Client: My target is a cupin from Sphingobacteriaceae: MIIKEVLAQLAESQTGPIIKVLERGDQFKVIVLAFKKEMVLRAHQTPLKTKLVVIEGKVSYKEAGRLVVLDQFDDLEIPKKVLHSVEAIADSICLLIQSQEADKS

My starting design is a 90-residue minibinder: MSEEEVEEIAEEIWRDVAEFARKGRGNIEEFLEKILKSFRKFDEAMRKLLKEEKKKRKSERELEDALSEYFTYFVDFMTFILAEAWRRRR

The predicted pose of the binder on its target:
Amino acid sequence: MIIKEVLAQLAESQTGPIIKVLERGDQFKVIVLAFKKEMVLRAHQTPLKTKLVVIEGKVSYKEAGRLVVLDQFDDLEIPKKVLHSVEAIADSICLLIQSQEADKS
Amino acid sequence: MSEEEVEEIAEEIWRDVAEFARKGRGNIEEFLEKILKSFRKFDEAMRKLLKEEKKKRKSERELEDALSEYFTYFVDFMTFILAEAWRRRR
């Protein structure tokens, strides 16, 4: 199962969190972020509407001029096209829930 | 579709996840799998809603606004229900 693979990869990771698409639907996709304490995710900005949700643990979300601490079941909308990072204050599992664009045909 | 109708759909979709969170101490894998099943149901419901909105000849911008609103509401409702269930699991 993909979630077990993510957790196994996290246990072996020395440098960064594990990022994996768990589900891809017609209208949105779900991405898991798995962190050991103090790991940092630097992501590119995205043009997609995105929600960050903490399922377990605690993270610090940072963008220019704003820092927000998120506990379990907190969520935060990540602004489109804004560079940001996420740092784990504790071992954490988060979801990124993103809208998808229409077909690119 | 009214806000009350969207709330009813969201509540039905998230009910199993909320009950799991409230009653059990299952592992994180089971929890995430139930969350994913609920997202799949939401994706299917969204497809049907958008088909109905297209029959009303709404513009592309109006469809995108509806999608964005339903998406935001659905995720906010999920976190509200999970937080509520977590507080009551004692």
């Amino acid at each position: 199962m993909i979630i077990k693979e993510v957790l196994a990869q996290l246990a072996e990771s020395q440098t960064g969190p594990i990022i994996k698409v768990l589900e891809r639907g017609d209208q949105f996709k779900v991405i898991v972020l798995a962190f050991k304490k103090e790991m940092v995710l630097r992501a590119h900005q995205t043009p997609l509407k995105t929600k960050l949700v903490v399922i377990e643990g605690k993270v610090s979300y940072k963008e220019a001029g704003r820092l927000v601490v998120l506990d379990q079941f907190d969520d935060l909308e990540i602004p489109k096209k804004v560079l940001h990072s996420v740092e784990a204050i504790a071992d954490s599992i988060c979801l990124l829930i993103q809208s998808q664009e229409a077909d690119k045909s | 579709m009214s806000e009350e109708e969207v709330e009813e759909i969201a509540e039905e979709i998230w009910r199993d996840v909320a009950e799991f969170a409230r009653k059990g101490r299952g592992n994180i894998e089971e929890f995430l799998e139930k969350i994913l099943k609920s997202f799949r149901k939401f994706d299917e419901a969204m497809r049907k809603l958008l088909k109905e909105e297209k029959k009303k000849r709404k513009s592309e911008r109006e469809l995108e606004d509806a999608l964005s609103e339903y998406f935001t509401y659905f995720v906010d409702f999920m976190t509200f229900i999970l937080a509520e269930a977590w507080r009551r699991r004692r």

Where do they meet?

Consultant: The binder's second and third helices cover a largely hydrophobic strand surface that includes the target's Phe28, Val30, Ile55, Phe73 and Ile97, with charged residues nearby. All structures and mutation effects here are computed predictions, not measurements.

Client: The first step changes leucine 50 to arginine, in the binder's second helix, where leucine touches target Gln27. Is that neutral for binding?

Consultant: No, it is predicted to help, and it enters the working design. Arginine only grazes Gln27, while binder Ile28 gains contact with target Glu56. A charged side chain may suit this polar loop better.

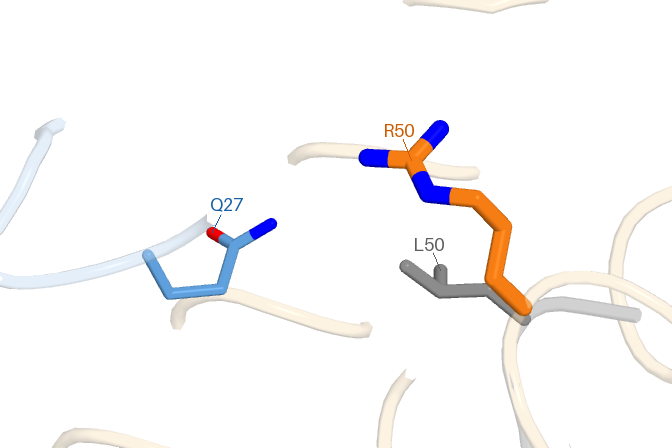
Leucine 50 to arginine near target Gln27, with the old binder overlaid on the new pose (old side chain gray, new orange, target residues blue). Each close-up shows one of several predicted models, with close polar atoms joined by dashes; only those that persist from model to model count as bonds in the text.

Client: Assume we change leucine 82 to valine, in the third helix against target Phe73. Is binding predicted to drop?

Consultant: No, it should stay level. Valine still reaches Phe73, which seems sufficient in this setting. The working design keeps leucine.

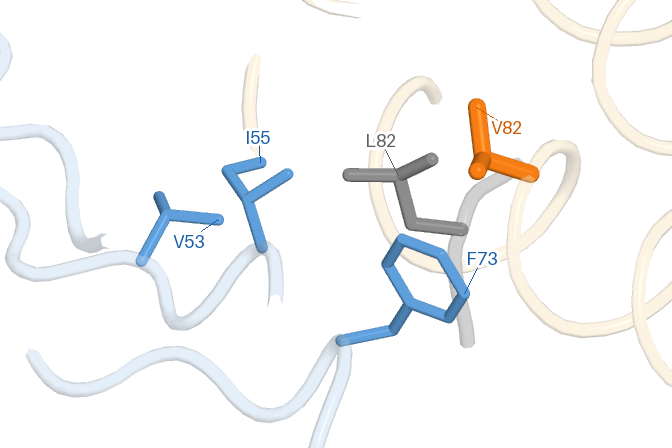
Leucine 82 to valine beside target Val53, Ile55 and Phe73.

Client: Next come isoleucine 28 to asparagine, phenylalanine 39 to histidine and phenylalanine 71 to valine. On the target, the first touches Glu56, and both rings touch Phe28 and Ile97. Should I expect a boost?

Consultant: No, expect a steep decline, with no reliable placement of the binder. Lost hydrophobic packing is a plausible cause, but no single mutation can be blamed.

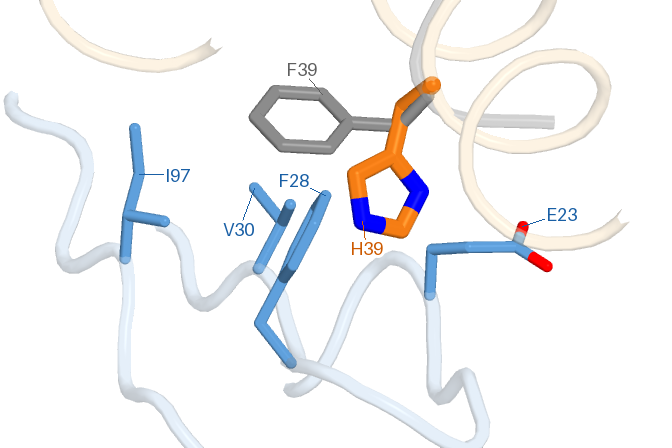
Phenylalanine 39 to histidine among target Glu23, Phe28, Val30 and Ile97.

Client: Does phenylalanine 31 to leucine enhance binding? This second-helix ring rests on target Ile55 and Phe73.

Consultant: No, predicted binding is about the same, so phenylalanine stays. Leucine holds Phe73 but loses Ile55; a new contact between binder Glu29 and target Leu7 may compensate.

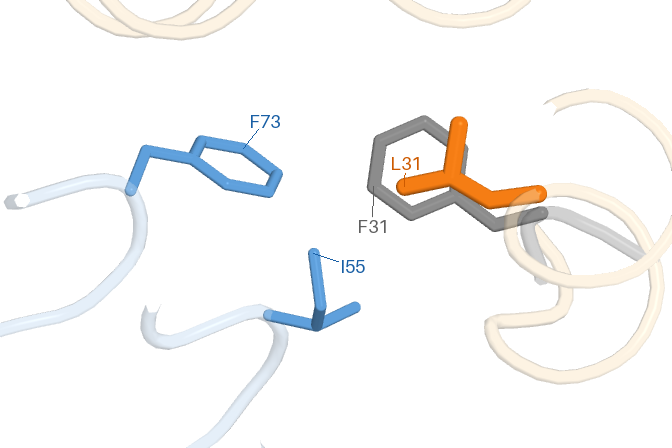
Phenylalanine 31 to leucine beside target Ile55 and Phe73.

Client: Would glutamate 29 to tyrosine, where the second helix meets target Ile3 and Lys4, outcompete the working design?

Consultant: No, it is predicted to lose badly. Tyrosine reaches target Met1, Ile3 and Leu7, but binder Phe31 comes off target Ile55 and Phe73. Accommodating the new ring seems to disrupt more valuable packing.

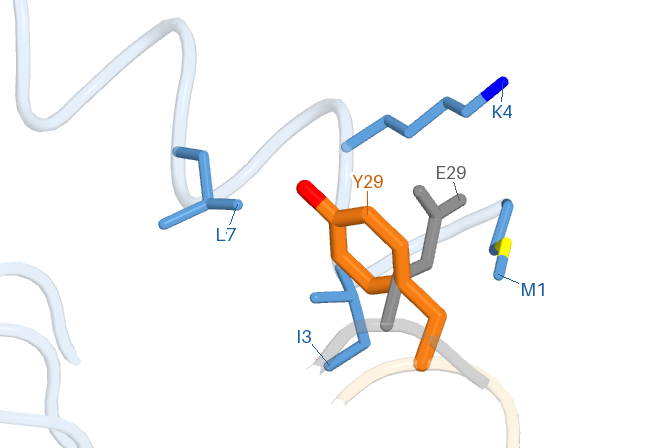
Glutamate 29 to tyrosine near target Met1, Ile3, Lys4 and Leu7.

Client: Imagine changing only glutamate 33 to methionine, a turn along, against target Met1 and Ile3. How would affinity compare?

Consultant: Predicted affinity is comparable, and glutamate stays. Methionine touches the same pair, so extra hydrophobicity apparently adds little.

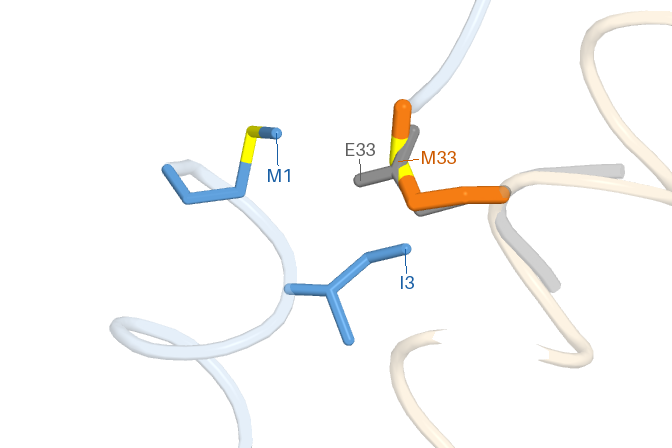
Glutamate 33 to methionine beside target Met1 and Ile3.

Client: Now take phenylalanine 39 to asparagine, arginine 40 to lysine and phenylalanine 71 to tryptophan. The rings share target Phe28 and Ile97, and the arginine pairs with target Glu23. Is the combination neutral?

Consultant: No, it is predicted to be very detrimental, and no dependable pose emerges. Making one ring position polar while enlarging the other may spoil the fit, though this step cannot separate the three effects.

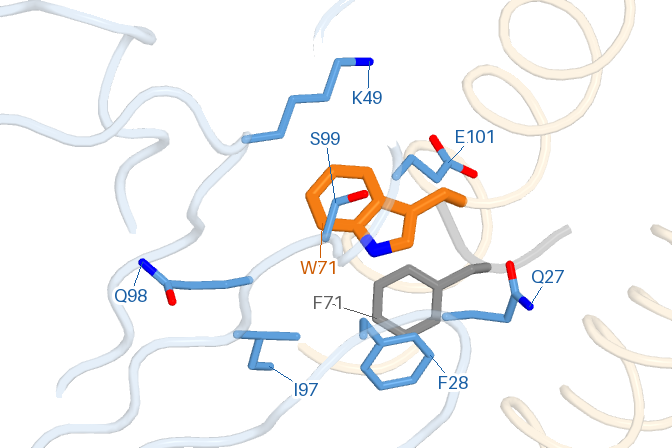
Phenylalanine 71 to tryptophan amid target residues including Phe28, Ile97 and Ser99.

Client: Suppose we change just phenylalanine 39 to tryptophan, where the second helix covers target Phe28, Val30 and Ile97. Does binding drop?

Consultant: Yes, it is predicted to drop. Tryptophan retains Val30 and Ile97 but loses Phe28, suggesting that the larger ring fits this patch less well.

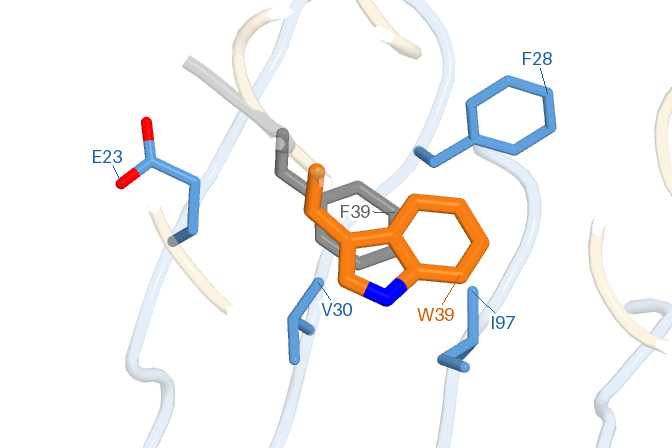
Phenylalanine 39 to tryptophan among target Glu23, Phe28, Val30 and Ile97.

Client: Should I expect a boost from leucine 32 to arginine, glutamate 33 to glutamine and leucine 82 to glutamine? On the target, the first touches Ile3, Ile55 and Ile93, the second Met1 and Ile3, and the third Phe73.

Consultant: No, expect little change, and none is kept. The binder shifts: positions 32 and 33 disengage, while Gln82 finds target Leu22 and Leu95. New packing may offset the losses, so this says little about tolerance in the original pose.

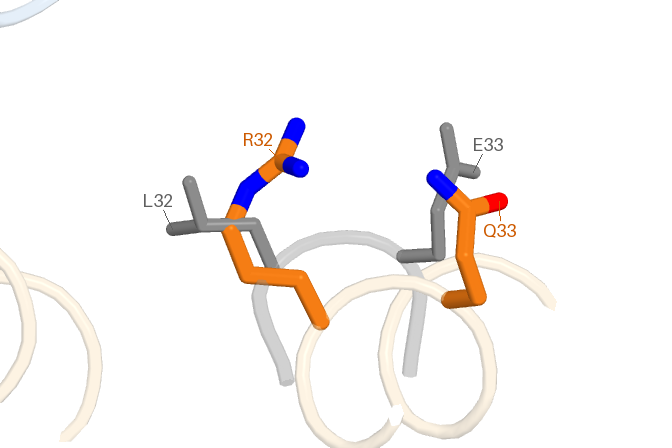
Leucine 32 to arginine and glutamate 33 to glutamine, with the old binder overlaid on the new pose.

Client: Does tryptophan 86 to lysine enhance binding? The ring sits late in the third helix, against target Gln72 and Phe73.

Consultant: Yes, predicted binding improves, and lysine joins the working design. It still touches Phe73 and adds salt bridges to target Asp71 and Asp74, so its charge probably exploits acidic groups that tryptophan cannot pair with. Binder Ala85 and Arg89 also reach Phe73.

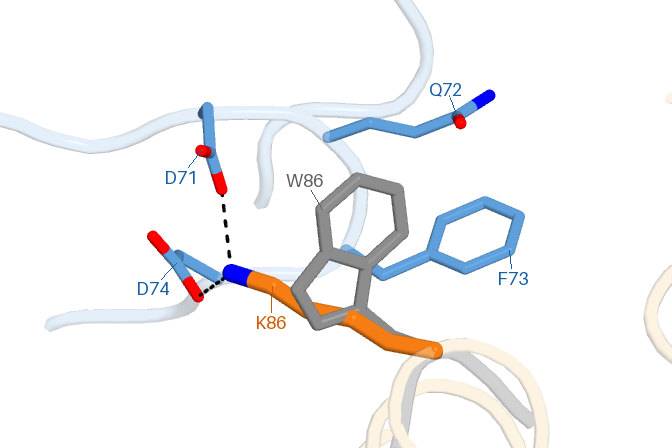
Tryptophan 86 to lysine near target Asp71, Gln72, Phe73 and Asp74.

Client: Next are valine 6 to alanine, aspartate 43 to lysine and isoleucine 81 to leucine. Only the aspartate, in the second helix, steadily contacts the target, touching Gly25 and Phe28 and hydrogen-bonding to Asp26's backbone. Would this variant outcompete the working design?

Consultant: Yes, it is predicted to, and all three carry forward. Lys43 forms a salt bridge with target Glu23 and a hydrogen bond to target Arg24's backbone; the other two still make no lasting contact. Trading repulsion near Asp26 for attraction is the likeliest explanation, although that mutation is never tested alone.

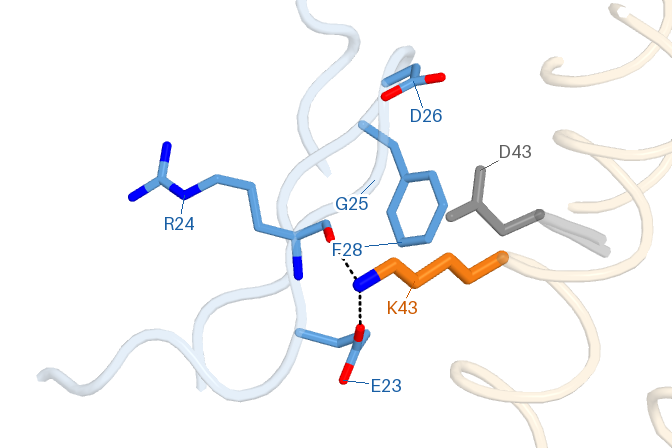
Aspartate 43 to lysine near target Glu23, Arg24, Gly25, Asp26 and Phe28.

Client: Imagine only phenylalanine 71 to leucine, where the third helix meets target Phe28, Ile97 and Ser99. How would affinity compare?

Consultant: Modelled affinity is roughly unchanged, and phenylalanine stays. Leucine exchanges Ile97 for target Gln27 and keeps the others, suggesting that a ring is dispensable here.

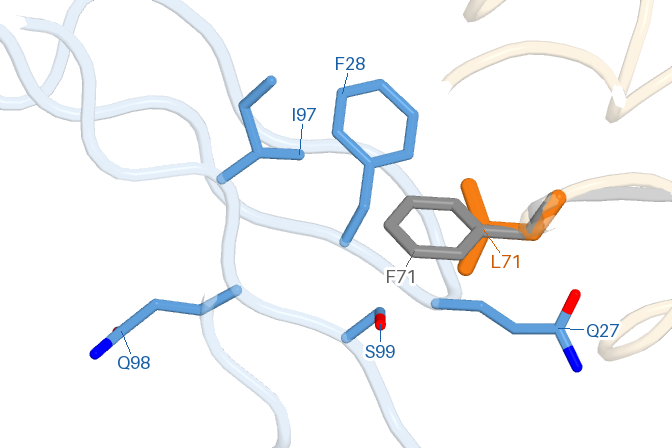
Phenylalanine 71 to leucine near target Gln27, Phe28, Ile97 and Ser99.

Client: Is phenylalanine 31 to leucine neutral in the current working design? The ring still lies on target Ile55 and Phe73.

Consultant: No, this time it is predicted to be detrimental. Leucine again loses Ile55, but now binder Ile35 loses it too, and binder Ala21 leaves Phe73. The surrounding packing seems to have become more dependent on the ring.

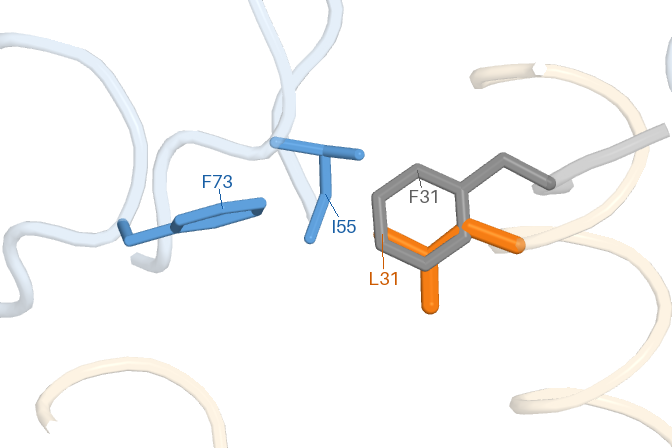
Phenylalanine 31 to leucine with target Ile55 and Phe73.

Client: Assume phenylalanine 39 to arginine, with the ring now touching target Glu23, Val30 and Ile97. Does binding fall?

Consultant: Yes, a sharp fall is predicted, with no trustworthy pose. Burying a charge against Val30 and Ile97 probably costs more than Glu23 could repay.

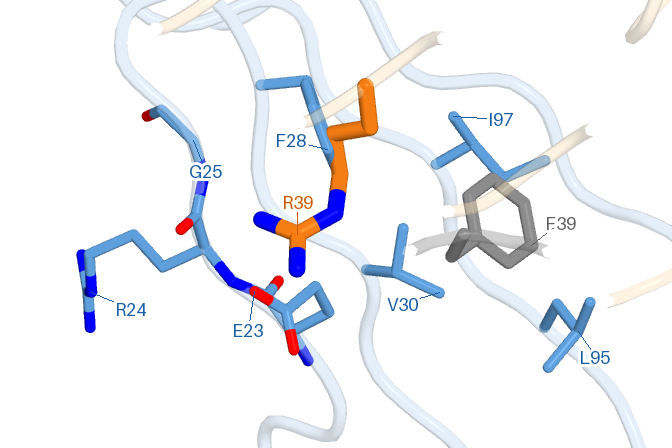
Phenylalanine 39 to arginine, overlaid on the earlier pose, near target Glu23, Phe28, Val30 and Ile97.

Client: Should I expect a boost from phenylalanine 42 to isoleucine, in the second helix against target Phe28?

Consultant: No, expect no real change, and phenylalanine stays. Isoleucine only brushes Phe28, so either that contact matters little or gains elsewhere, such as binder Met78 against target Val53, compensate.

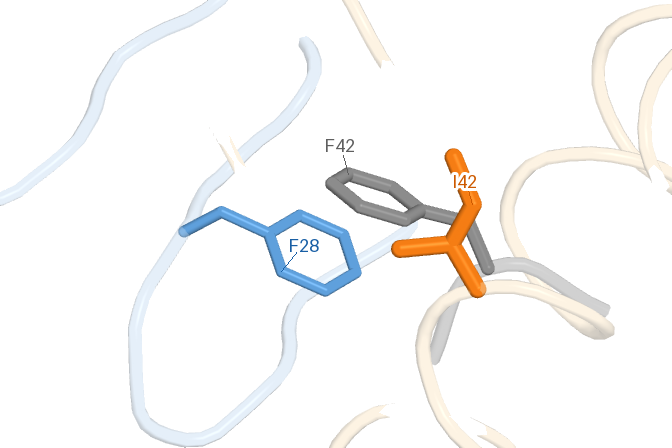
Phenylalanine 42 to isoleucine beside target Phe28.

Client: Does arginine 40 to lysine alone enhance binding? The arginine forms a salt bridge from the second helix to target Glu23.

Consultant: No, computed binding is essentially unaltered, and arginine stays. Lysine preserves the bridge, so either positive residue seems to serve.

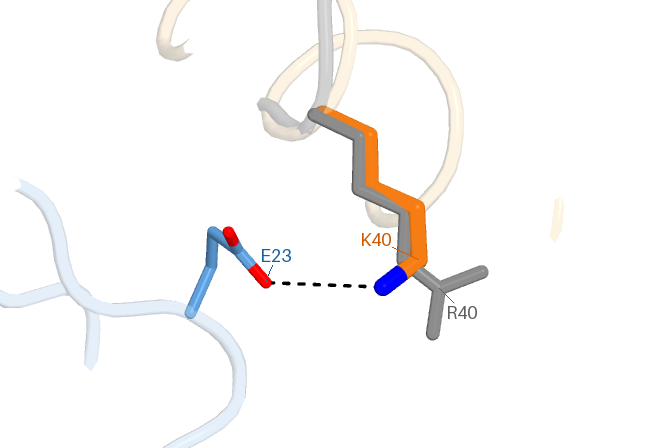
Arginine 40 to lysine beside target Glu23.

Client: Would phenylalanine 39 to methionine, over target Glu23, Val30 and Ile97, outcompete the working design?

Consultant: Plausibly not; the predictions look evenly matched, so phenylalanine stays. Methionine keeps Glu23 and Val30 but loses Ile97. Being hydrophobic and flexible, it may adapt where bulky tryptophan and charged arginine cannot.

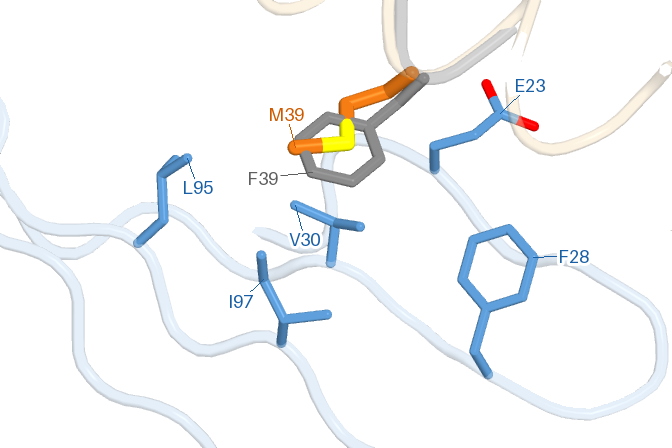
Phenylalanine 39 to methionine among target Glu23, Phe28, Val30, Leu95 and Ile97.

Client: Imagine leucine 82 to valine again, with leucine still against target Phe73. How would affinity compare now?

Consultant: Predicted affinity is much lower. Valine still touches Phe73, but two salt bridges disappear: binder Lys86 to target Asp71, and binder Arg50 to target Asp26. The shorter side chain may alter how the binder sits, disturbing bridges absent when this mutation first appears.

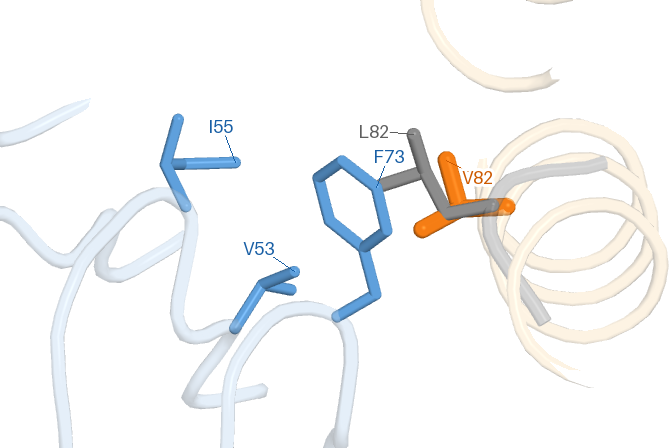
Leucine 82 to valine with target Val53, Ile55 and Phe73.

Client: Is phenylalanine 31 to tyrosine, against target Ile55 and Phe73, neutral?

Consultant: No, it is predicted to be highly detrimental. Both contacts persist, so they don't explain the result. One possibility is that the hydroxyl is buried without a partner.

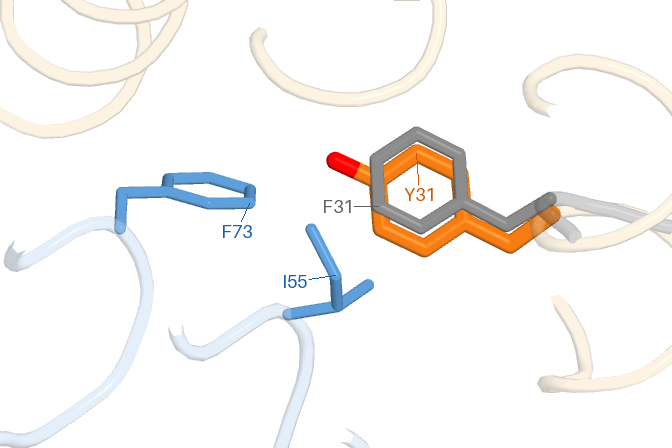
Phenylalanine 31 to tyrosine beside target Ile55 and Phe73.

Client: Which design comes out best overall?

Consultant: The one carrying Ala6, Lys43, Arg50, Leu81 and Lys86. It is predicted to bind far better than the start, with a confidently modelled interface. Its sequence is: MSEEEAEEIAEEIWRDVAEFARKGRGNIEEFLEKILKSFRKFKEAMRKLRKEEKKKRKSERELEDALSEYFTYFVDFMTFLLAEAKRRRR

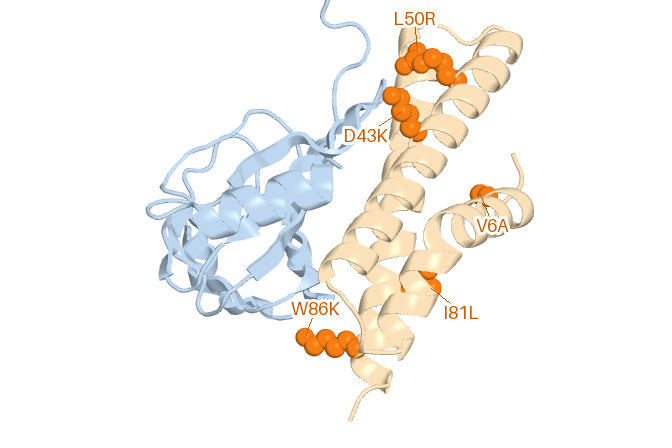
The final complex, with the target pale blue, the binder pale orange and side chains that differ from the start as orange spheres.

Client: What does this target want from a binder?

Consultant: The predictions favor hydrophobic packing on two patches. Binder positions 39 and 71 cover the target's Phe28, Val30 and Ile97; phenylalanine suits both, with methionine tolerated at 39 and leucine at 71. Binder Phe31 and Leu82 cover the target's Ile55 and Phe73 patch.

Around these, they favor positive side chains facing the target's acids: binder positions 40 and 43 toward Glu23, 50 toward Asp26, and 86 toward Asp71 and Asp74.

They argue against charge or extra bulk at binder position 39, and tyrosine at 29 or 31. They also disfavor shrinking 31 or 82 once the added salt bridges are present, so a mutation that looks harmless in one design needs rechecking in the next.